# Substitutions in a nanobody against a MerR family regulator

The target was a MerR family transcriptional regulator from Calditrichota bacterium.

Target sequence: MVETSSQSGGIQKPKKKLYYSLKQTAVMLEMTPDDIKRWETHFPEIKPVRNRADNRYYTEKDVFLLLFIKDLLNEQKLSFEDARIAIDKYREELVEKENLRLKQTLAEIRMEIDEMLTVLNEPL

Starting nanobody, numbered sequentially along the chain: EVQLQASGGGLVQPGGSLRLSCAASGITFGENIMSWYRQAPGKQREVVATISPKGSTYYQDSVEGRFTISRDMAKNTVYLQMNSLKPEDTAVYFCNALVIGRPLSNYWGQGTQVTVSS

Modelled complex:
Amino acid sequence: MVETSSQSGGIQKPKKKLYYSLKQTAVMLEMTPDDIKRWETHFPEIKPVRNRADNRYYTEKDVFLLLFIKDLLNEQKLSFEDARIAIDKYREELVEKENLRLKQTLAEIRMEIDEMLTVLNEPL
Amino acid sequence: EVQLQASGGGLVQPGGSLRLSCAASGITFGENIMSWYRQAPGKQREVVATISPKGSTYYQDSVEGRFTISRDMAKNTVYLQMNSLKPEDTAVYFCNALVIGRPLSNYWGQGTQVTVSS
Repeated sequence: MVETSSQSGGIQKPKKKLYYSLKQTAVMLEMTPDDIKRWETHFPEIKPVRNRADNRYYTEKDVFLLLFIKDLLNEQKLSFEDARIAIDKYREELVEKENLRLKQTLAEIRMEIDEMLTVLNEPL
Repeated sequence: EVQLQASGGGLVQPGGSLRLSCAASGITFGENIMSWYRQAPGKQREVVATISPKGSTYYQDSVEGRFTISRDMAKNTVYLQMNSLKPEDTAVYFCNALVIGRPLSNYWGQGTQVTVSS
């Protein structure tokens, strides 16, 4: 399967970057545009792009973060402060997961190199 | 395994109607956000309509009043009723499910072709 929209336990996105307007994002979150803007003040990790008309556009990363925040505040009943702690922990876990994946990839490459060296050094 | 199966595309004259269906399997329609997107040749993929778990809807300006997104929770299916079709509606239409969970998961269906020609 060509990797253009596959799912693998994380954010999926097409090859071209998608943007979500404030209006669409508000429907997705079931929130008002003003409440989303208020959340941007509390969660500066959300950084929508602005066009020349000052319209807000959100990336997939932004929308996923907003949905995560909604779960923390509305379903888990966290305060804004506790939600910030949970977000920081989640972001640290993502970094750790990526570092582990890189280590595994390097180990696989090393194993392939060692196998090639074994073949090249085989006795006659 | 999550699958989104889009159907109902075809060739239609301007002013005609089509109804697209997208059946989901391998997921439950809990807090799912369902959308239709379209991509015309040489253009970027663009949103057509979105429906929230509570039934709130969003429409792109060019289709508002002509298209209706709806869903049937019992059938795990989302629909796009397309009326008053215009040549500029010609595109491949994709359904999308954003499944709210841990992790958050974004699924895309295979497209269905809609062609509006005189």

All structures and binding outcomes here were predicted, and none was tested experimentally.

## 1. L104V

The binder's Leu104, in CDR3, rested against the target's Phe64 and Leu67. After L104V, the binder was predicted to gain affinity. Valine kept both contacts in a shifted pose, so its shorter side chain may have fitted this hydrophobic patch better. This design became the parent.

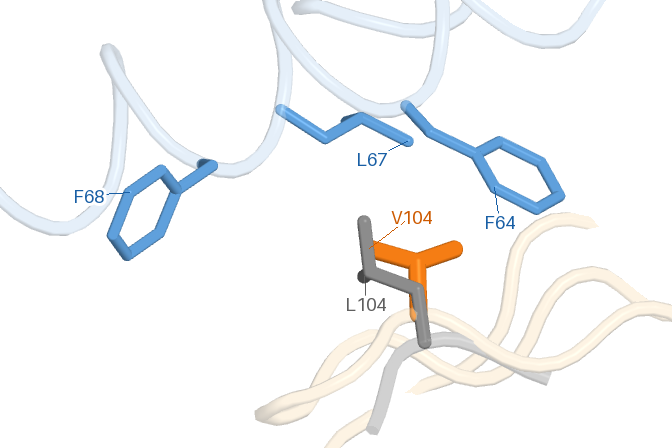
L104V beside the target's Phe64, Leu67 and Phe68, with the old side chain gray, the new one orange and target residues blue. Throughout, dashed lines are the polar contacts of just the one model drawn; the text follows the consensus of the predictions, so the two can differ.

## 2. I33S + S52Y + Y58H

In CDR1, Ile33 touched the target's Met28 and Leu67. In CDR2, Ser52 met the target's Val27 and hydrogen-bonded to Glu30, while Tyr58 covered Lys23, Gln24 and Val27. The variant's predicted grip was far looser than the parent's. No reliable pose emerged, perhaps reflecting lost hydrophobic surface or crowding at position 52.

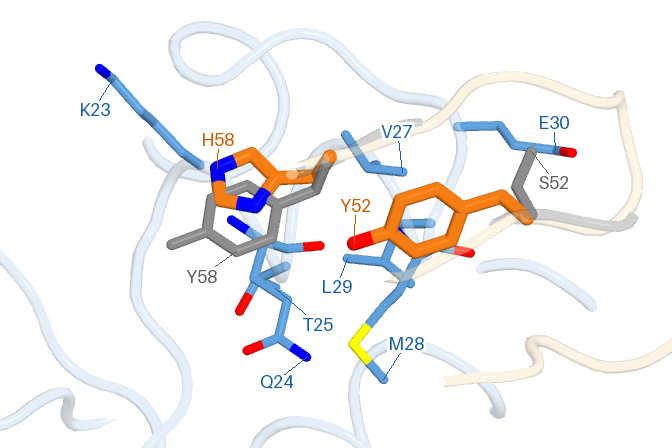
Y58H and S52Y overlaid on the parent's pose, near the target's Lys23, Gln24, Val27 and Glu30.

## 3. F29S + L98T

Phe29 in CDR1 had no steady partner, and Leu98 in CDR3 touched the target's Phe64. The modelled interaction was strengthened. Ser29 stayed free, while Thr98 reached the target's Met28 as well as Phe64. The binder's Arg102 gained contact with the target's Tyr90 and a salt bridge to Glu93, and its Asn106 hydrogen-bonded to the target's Tyr20. A smaller residue at 98 may have let CDR3 settle, though neither substitution was tested alone. Both entered the parent.

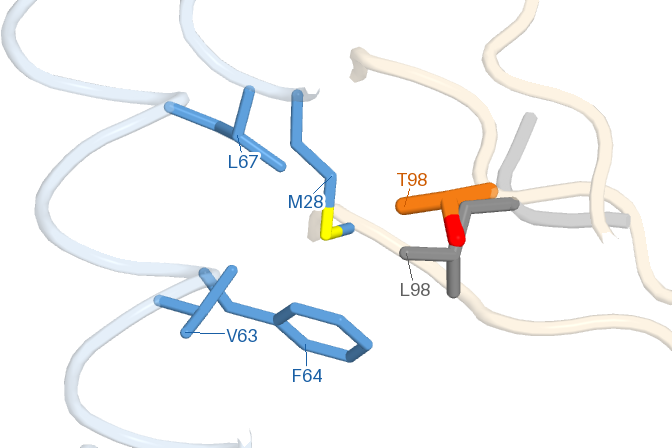
L98T among the target's Met28, Val63, Phe64 and Leu67.

## 4. I33Y + S56D

Ile33 lay against the target's Met28 and Leu67, and Ser56 in CDR2 grazed Val27. Predicted affinity fell far below the parent's. The binder could not be placed reliably. Tyrosine may have been too bulky, or aspartate repelled by the target's Glu30.

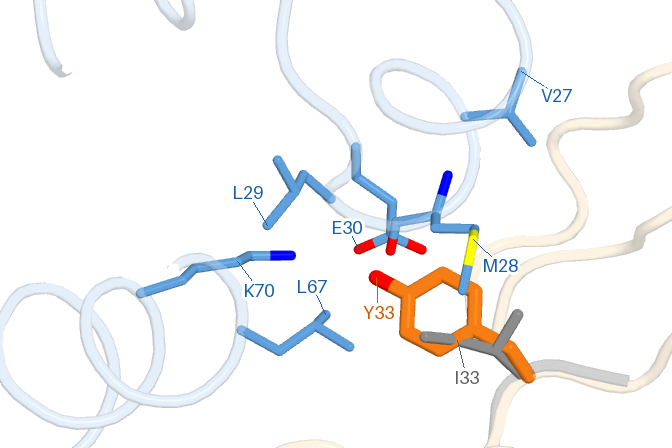
I33Y overlaid on the parent's pose, near the target's Met28 and Leu67.

## 5. I33V + N106A

Alongside Ile33's contacts with the target's Met28 and Leu67, CDR3's Asn106 hydrogen-bonded to the target's Tyr20 and Glu60 and touched Phe64. The modelled grip was much looser. In a shifted pose, Val33 retained only Met28, Ala106 merely brushed Glu60, and the binder's Arg102 lost its salt bridge. Alanine's side chain cannot hydrogen-bond, which plausibly contributed.

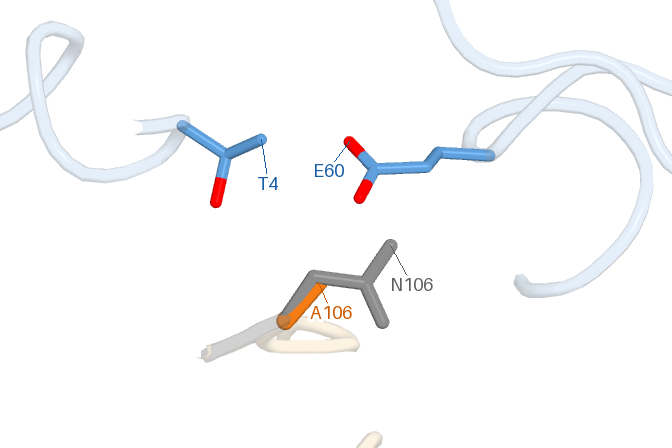
N106A near the target's Thr4 and Glu60, with the parent overlaid on the new pose.

## 6. K54R + G55R + P103I

In CDR2, Lys54 made a backbone hydrogen bond to the target's Glu30, which Gly55 skimmed. Pro103 in CDR3 leaned on the target's Tyr90. The predicted interaction was greatly weakened. Arg54 added a salt bridge to Glu30, but Arg55 found no partner and Ile103 left Tyr90. Replacing glycine and proline may have reshaped the loops, outweighing the new charge pair.

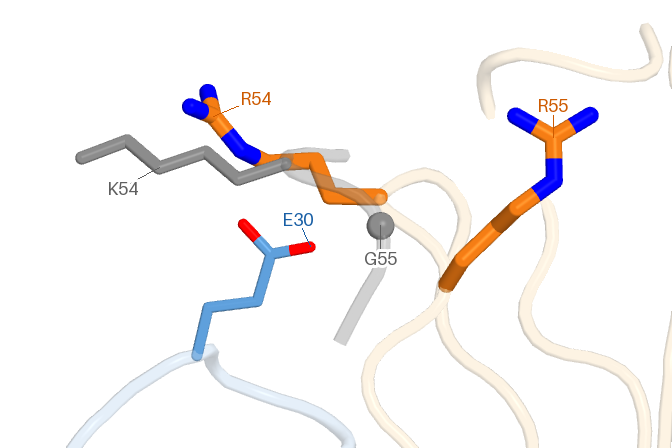
K54R and G55R beside the target's Glu30.

## 7. S35A + S56E + N106D

Ser35 in CDR1 and Ser56 lightly touched the target's Gln24 and Val27, respectively, while Asn106 bonded to its Tyr20 and Glu60. The variant was predicted to lose much of the parent's affinity. No dependable pose was found. The new acids may have been repelled by the target's Glu30 and Glu60.

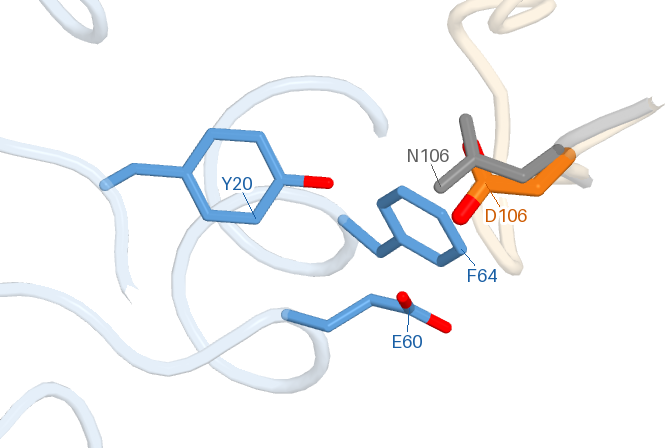
N106D overlaid on the parent's pose, near the target's Tyr20, Glu60 and Phe64.

## 8. P103G

Pro103 sat against the target's Tyr90. The variant's computed grip was looser than the parent's. Gly103 only brushed the target's Phe64, and the shifted pose brought the binder's Arg102 near the like-charged target Lys97. Proline probably supplied both a contact surface and loop rigidity.

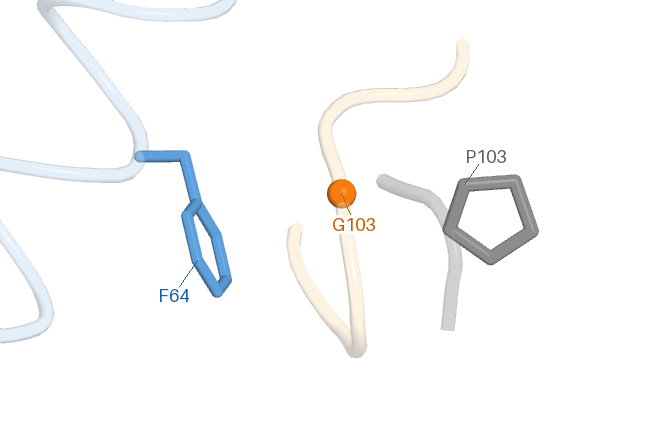
P103G near the target's Phe64, with the parent overlaid on the new pose.

## 9. I33W + K54N + S105R

Ile33 touched the target's Met28 and Leu67, Lys54 held Glu30, and Ser105 in CDR3 grazed Phe64. The modelled interaction was severely weakened. The binder docked differently, with Trp33 spread across the target's Tyr20, Met28, Glu60, Val63 and Phe64, Asn54 bonded to Glu60, and Arg105 unpartnered. Tryptophan may not have fitted the original arrangement.

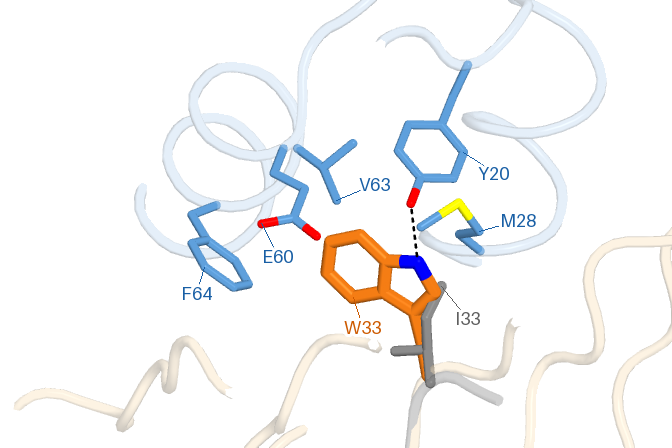
W33 from I33W among the target's Tyr20, Met28, Glu60, Val63 and Phe64, with the parent overlaid on the new pose.

## 10. G101R

Gly101 in CDR3 had no lasting target contact. After G101R, predicted affinity dropped. Arginine just reached the target's Phe64, while the binder's Thr98 lost the target's Met28 and Phe64 as the pose moved. Glycine may have permitted a loop shape that arginine disfavored.

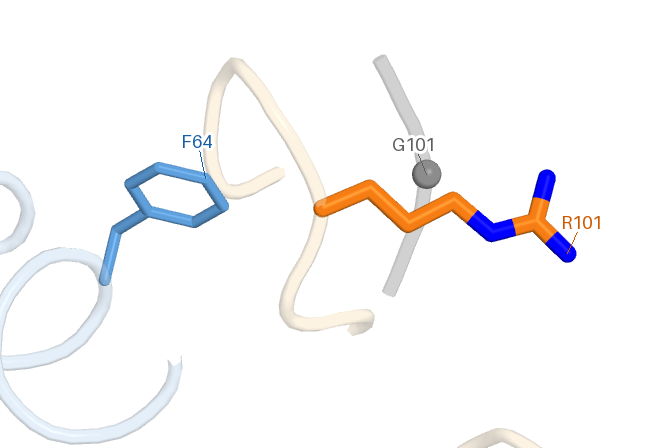
G101R near the target's Phe64, with the parent overlaid on the new pose.

## 11. T50F + R102E + S105F

Thr50 in CDR2 hydrogen-bonded to the target's Gln24, Arg102 engaged Tyr90 and Glu93, and Ser105 skimmed Phe64. The predicted grip was far looser. No trustworthy pose appeared. Phe50 could not supply the side-chain hydrogen bond, and Glu102 probably turned attraction to the target's Glu93 into repulsion.

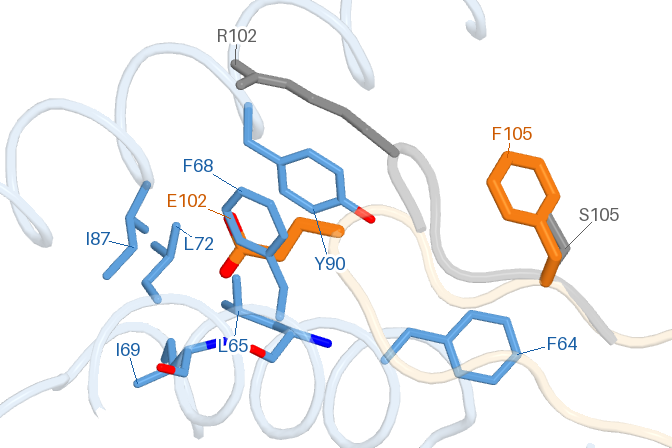
R102E and S105F overlaid on the parent's pose, near the target's Phe64, Phe68 and Tyr90.

## 12. S52R + Y58W + S105A

Ser52 bonded to the target's Glu30, Tyr58 covered Lys23, Gln24 and Val27, and Ser105 brushed Phe64. The computed interaction was greatly weakened. The binder's placement was uncertain. Although arginine complements glutamate, the larger residues at 52 and 58 may have overcrowded CDR2.

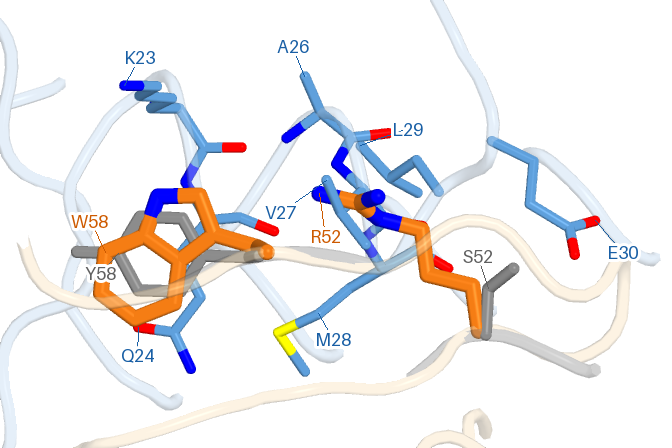
Y58W and S52R overlaid on the parent's pose, near the target's Lys23, Gln24, Val27 and Glu30.

## 13. S56L

Ser56 made glancing contact with the target's Val27. Predicted affinity roughly matched the parent's. Leu56 rested against the target's Glu30, while the binder's Ile33 lost the target's Leu67 and its Thr98 lost Met28 and Phe64. Those losses had also accompanied P103G and G101R, so they alone could not explain the earlier drops. The parent was retained.

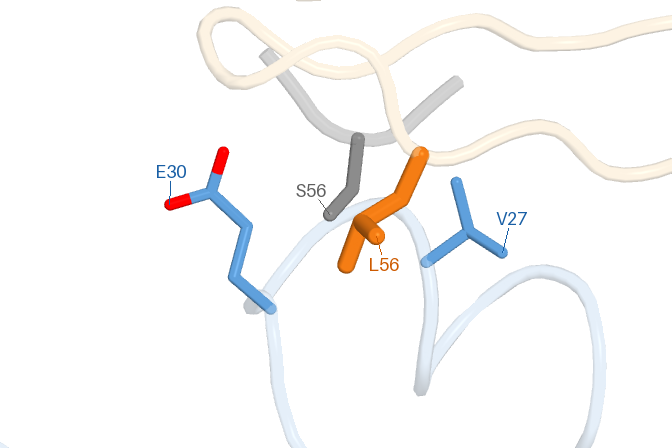
S56L beside the target's Val27 and Glu30.

## 14. S35I + T98S

Ser35 grazed the target's Gln24, and Thr98 touched Met28 and Phe64. The modelled grip was much looser. Ile35 reached Met28, but Ser98 kept only slight contact with Phe64. The binder's Tyr37 and Arg102 also lost their bonds to the target's Gln24 and Glu93. Added bulk at 35 or the missing methyl at 98 may have shifted the pose.

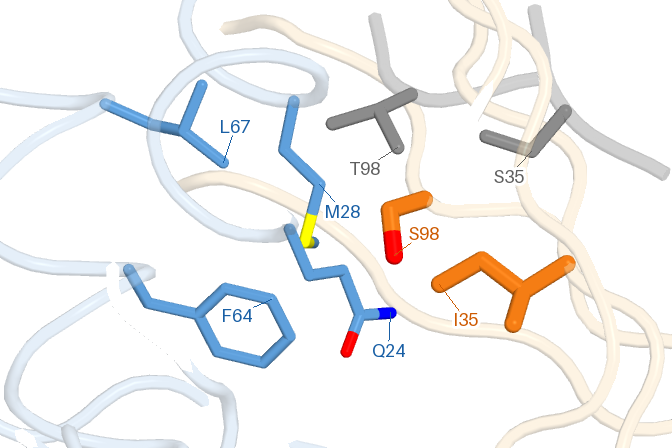
T98S and S35I among the target's Gln24, Met28, Phe64 and Leu67.

## 15. Y58L

Tyr58 lay across the target's Lys23, Gln24 and Val27. With Y58L, the predicted interaction was drastically weakened. This substitution alone left no credible pose, suggesting that leucine could not replace the broad, flat ring. Designs with histidine or tryptophan here had also fared poorly, though alongside other substitutions.

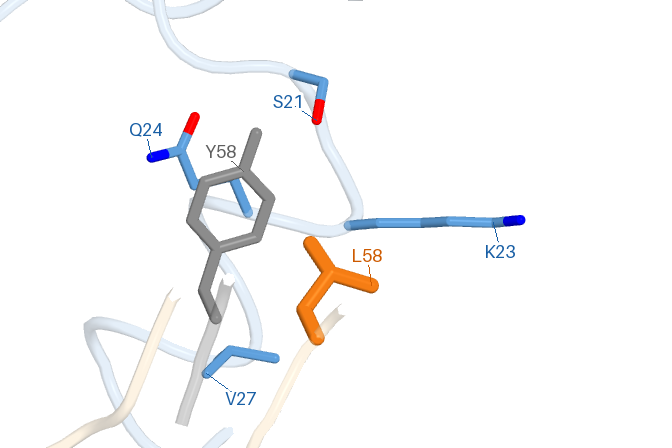
Y58L near the target's Ser21, Lys23, Gln24 and Val27.

## 16. E31I + S56L + S105D

Glu31 in CDR1 had no steady partner, while Ser56 and Ser105 skimmed the target's Val27 and Phe64, respectively. The binder was predicted to gain affinity over the parent. Leu56 met the target's Glu30, Ile31 stayed free, and Asp105 still only grazed Phe64. S56L alone had been neutral, and the contacts did not explain the gain. All three substitutions were carried forward.

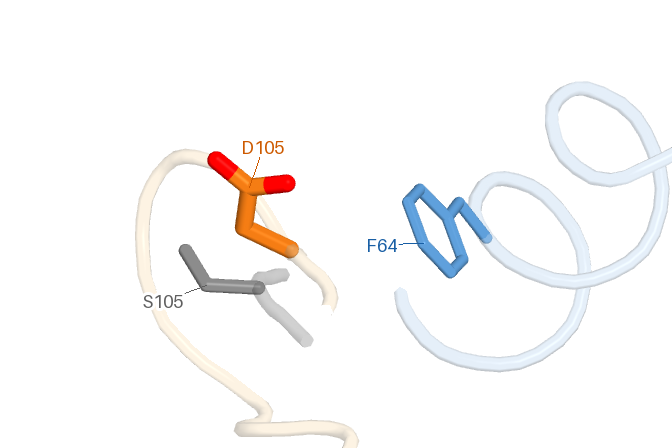
S105D beside the target's Phe64.

## 17. P53L + K54G + V104L

Pro53 in CDR2 brushed the target's Glu30, which Lys54 held. Val104 nestled against the target's Phe64, Leu67 and Phe68, with a backbone hydrogen bond to Tyr90. The predicted grip was far looser. Leu53 still brushed Glu30 and Gly54 kept only the backbone bond, while Leu104 moved to the target's Glu60 and Val63. This agreed with the earlier preference for valine, though the CDR2 substitutions may have contributed.

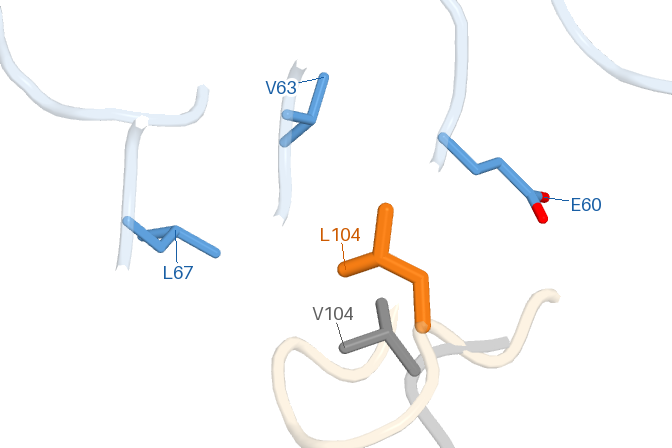
V104L near the target's Glu60, Val63 and Leu67, with the parent overlaid on the new pose.

## 18. I33T + L56F

Ile33 touched the target's Met28 and Leu67, and Leu56 rested on Glu30. The modelled interaction was essentially preserved. In a shifted pose, Thr33 kept only Met28 and Phe56 stayed against Glu30, suggesting that the Leu67 contact was dispensable in this combination. The parent was retained.

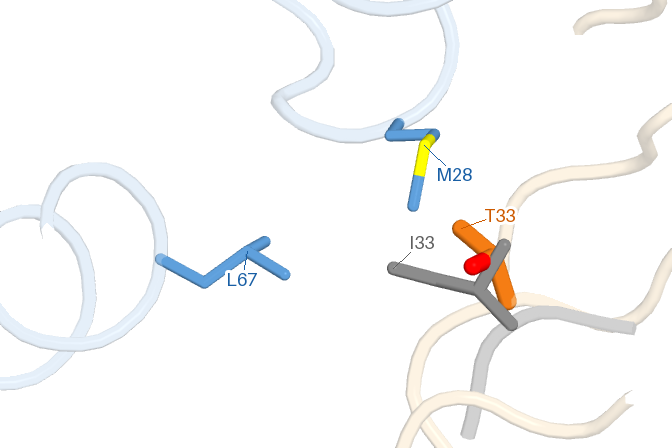
I33T beside the target's Met28 and Leu67.

## The best design and what the predictions favor

Design 16 was best overall, carrying F29S + E31I + S56L + L98T + L104V + S105D. Its interface was confidently modelled, and its predicted binding was far better than the starting nanobody's.

Final sequence: EVQLQASGGGLVQPGGSLRLSCAASGITSGINIMSWYRQAPGKQREVVATISPKGLTYYQDSVEGRFTISRDMAKNTVYLQMNSLKPEDTAVYFCNATVIGRPVDNYWGQGTQVTVSS

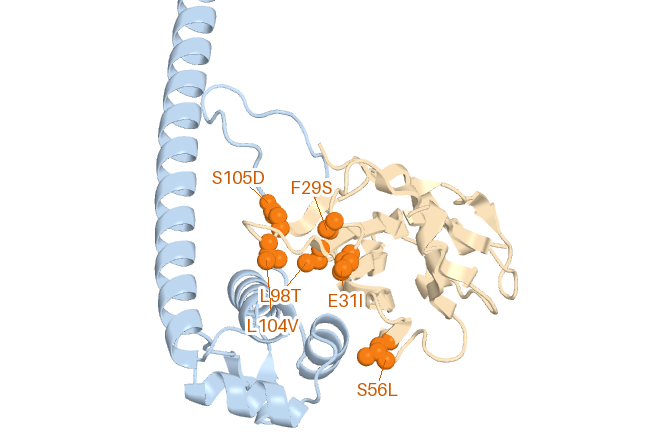
The final complex, with the target pale blue, the binder pale orange and side chains changed from the start shown as orange spheres.

The predictions favor compact, branched side chains against the target's hydrophobic Met28, Phe64, Leu67 and Phe68: valine at binder position 104, threonine at 98, and isoleucine or possibly threonine at 33. They also favor the rings of binder Tyr58, across the target's Lys23, Gln24 and Val27, and binder Pro103, against its Tyr90 and Leu94.

Around these, the favored polar pairings join binder Tyr37 and Thr50 to target Gln24, binder Ser52 and the Lys54 backbone to target Glu30, binder Asn106 to target Tyr20 and Glu60, and binder Arg102 to target Glu93, despite the target's nearby Lys89.

Single substitutions argue against leucine at binder position 58 or 104, arginine at 101 and glycine at 103. Less certainly, combined substitutions argue against aromatics at 33, bulk at 35, 50 or 52, and acids at 56, 102 or 106, where they would face the target's glutamates.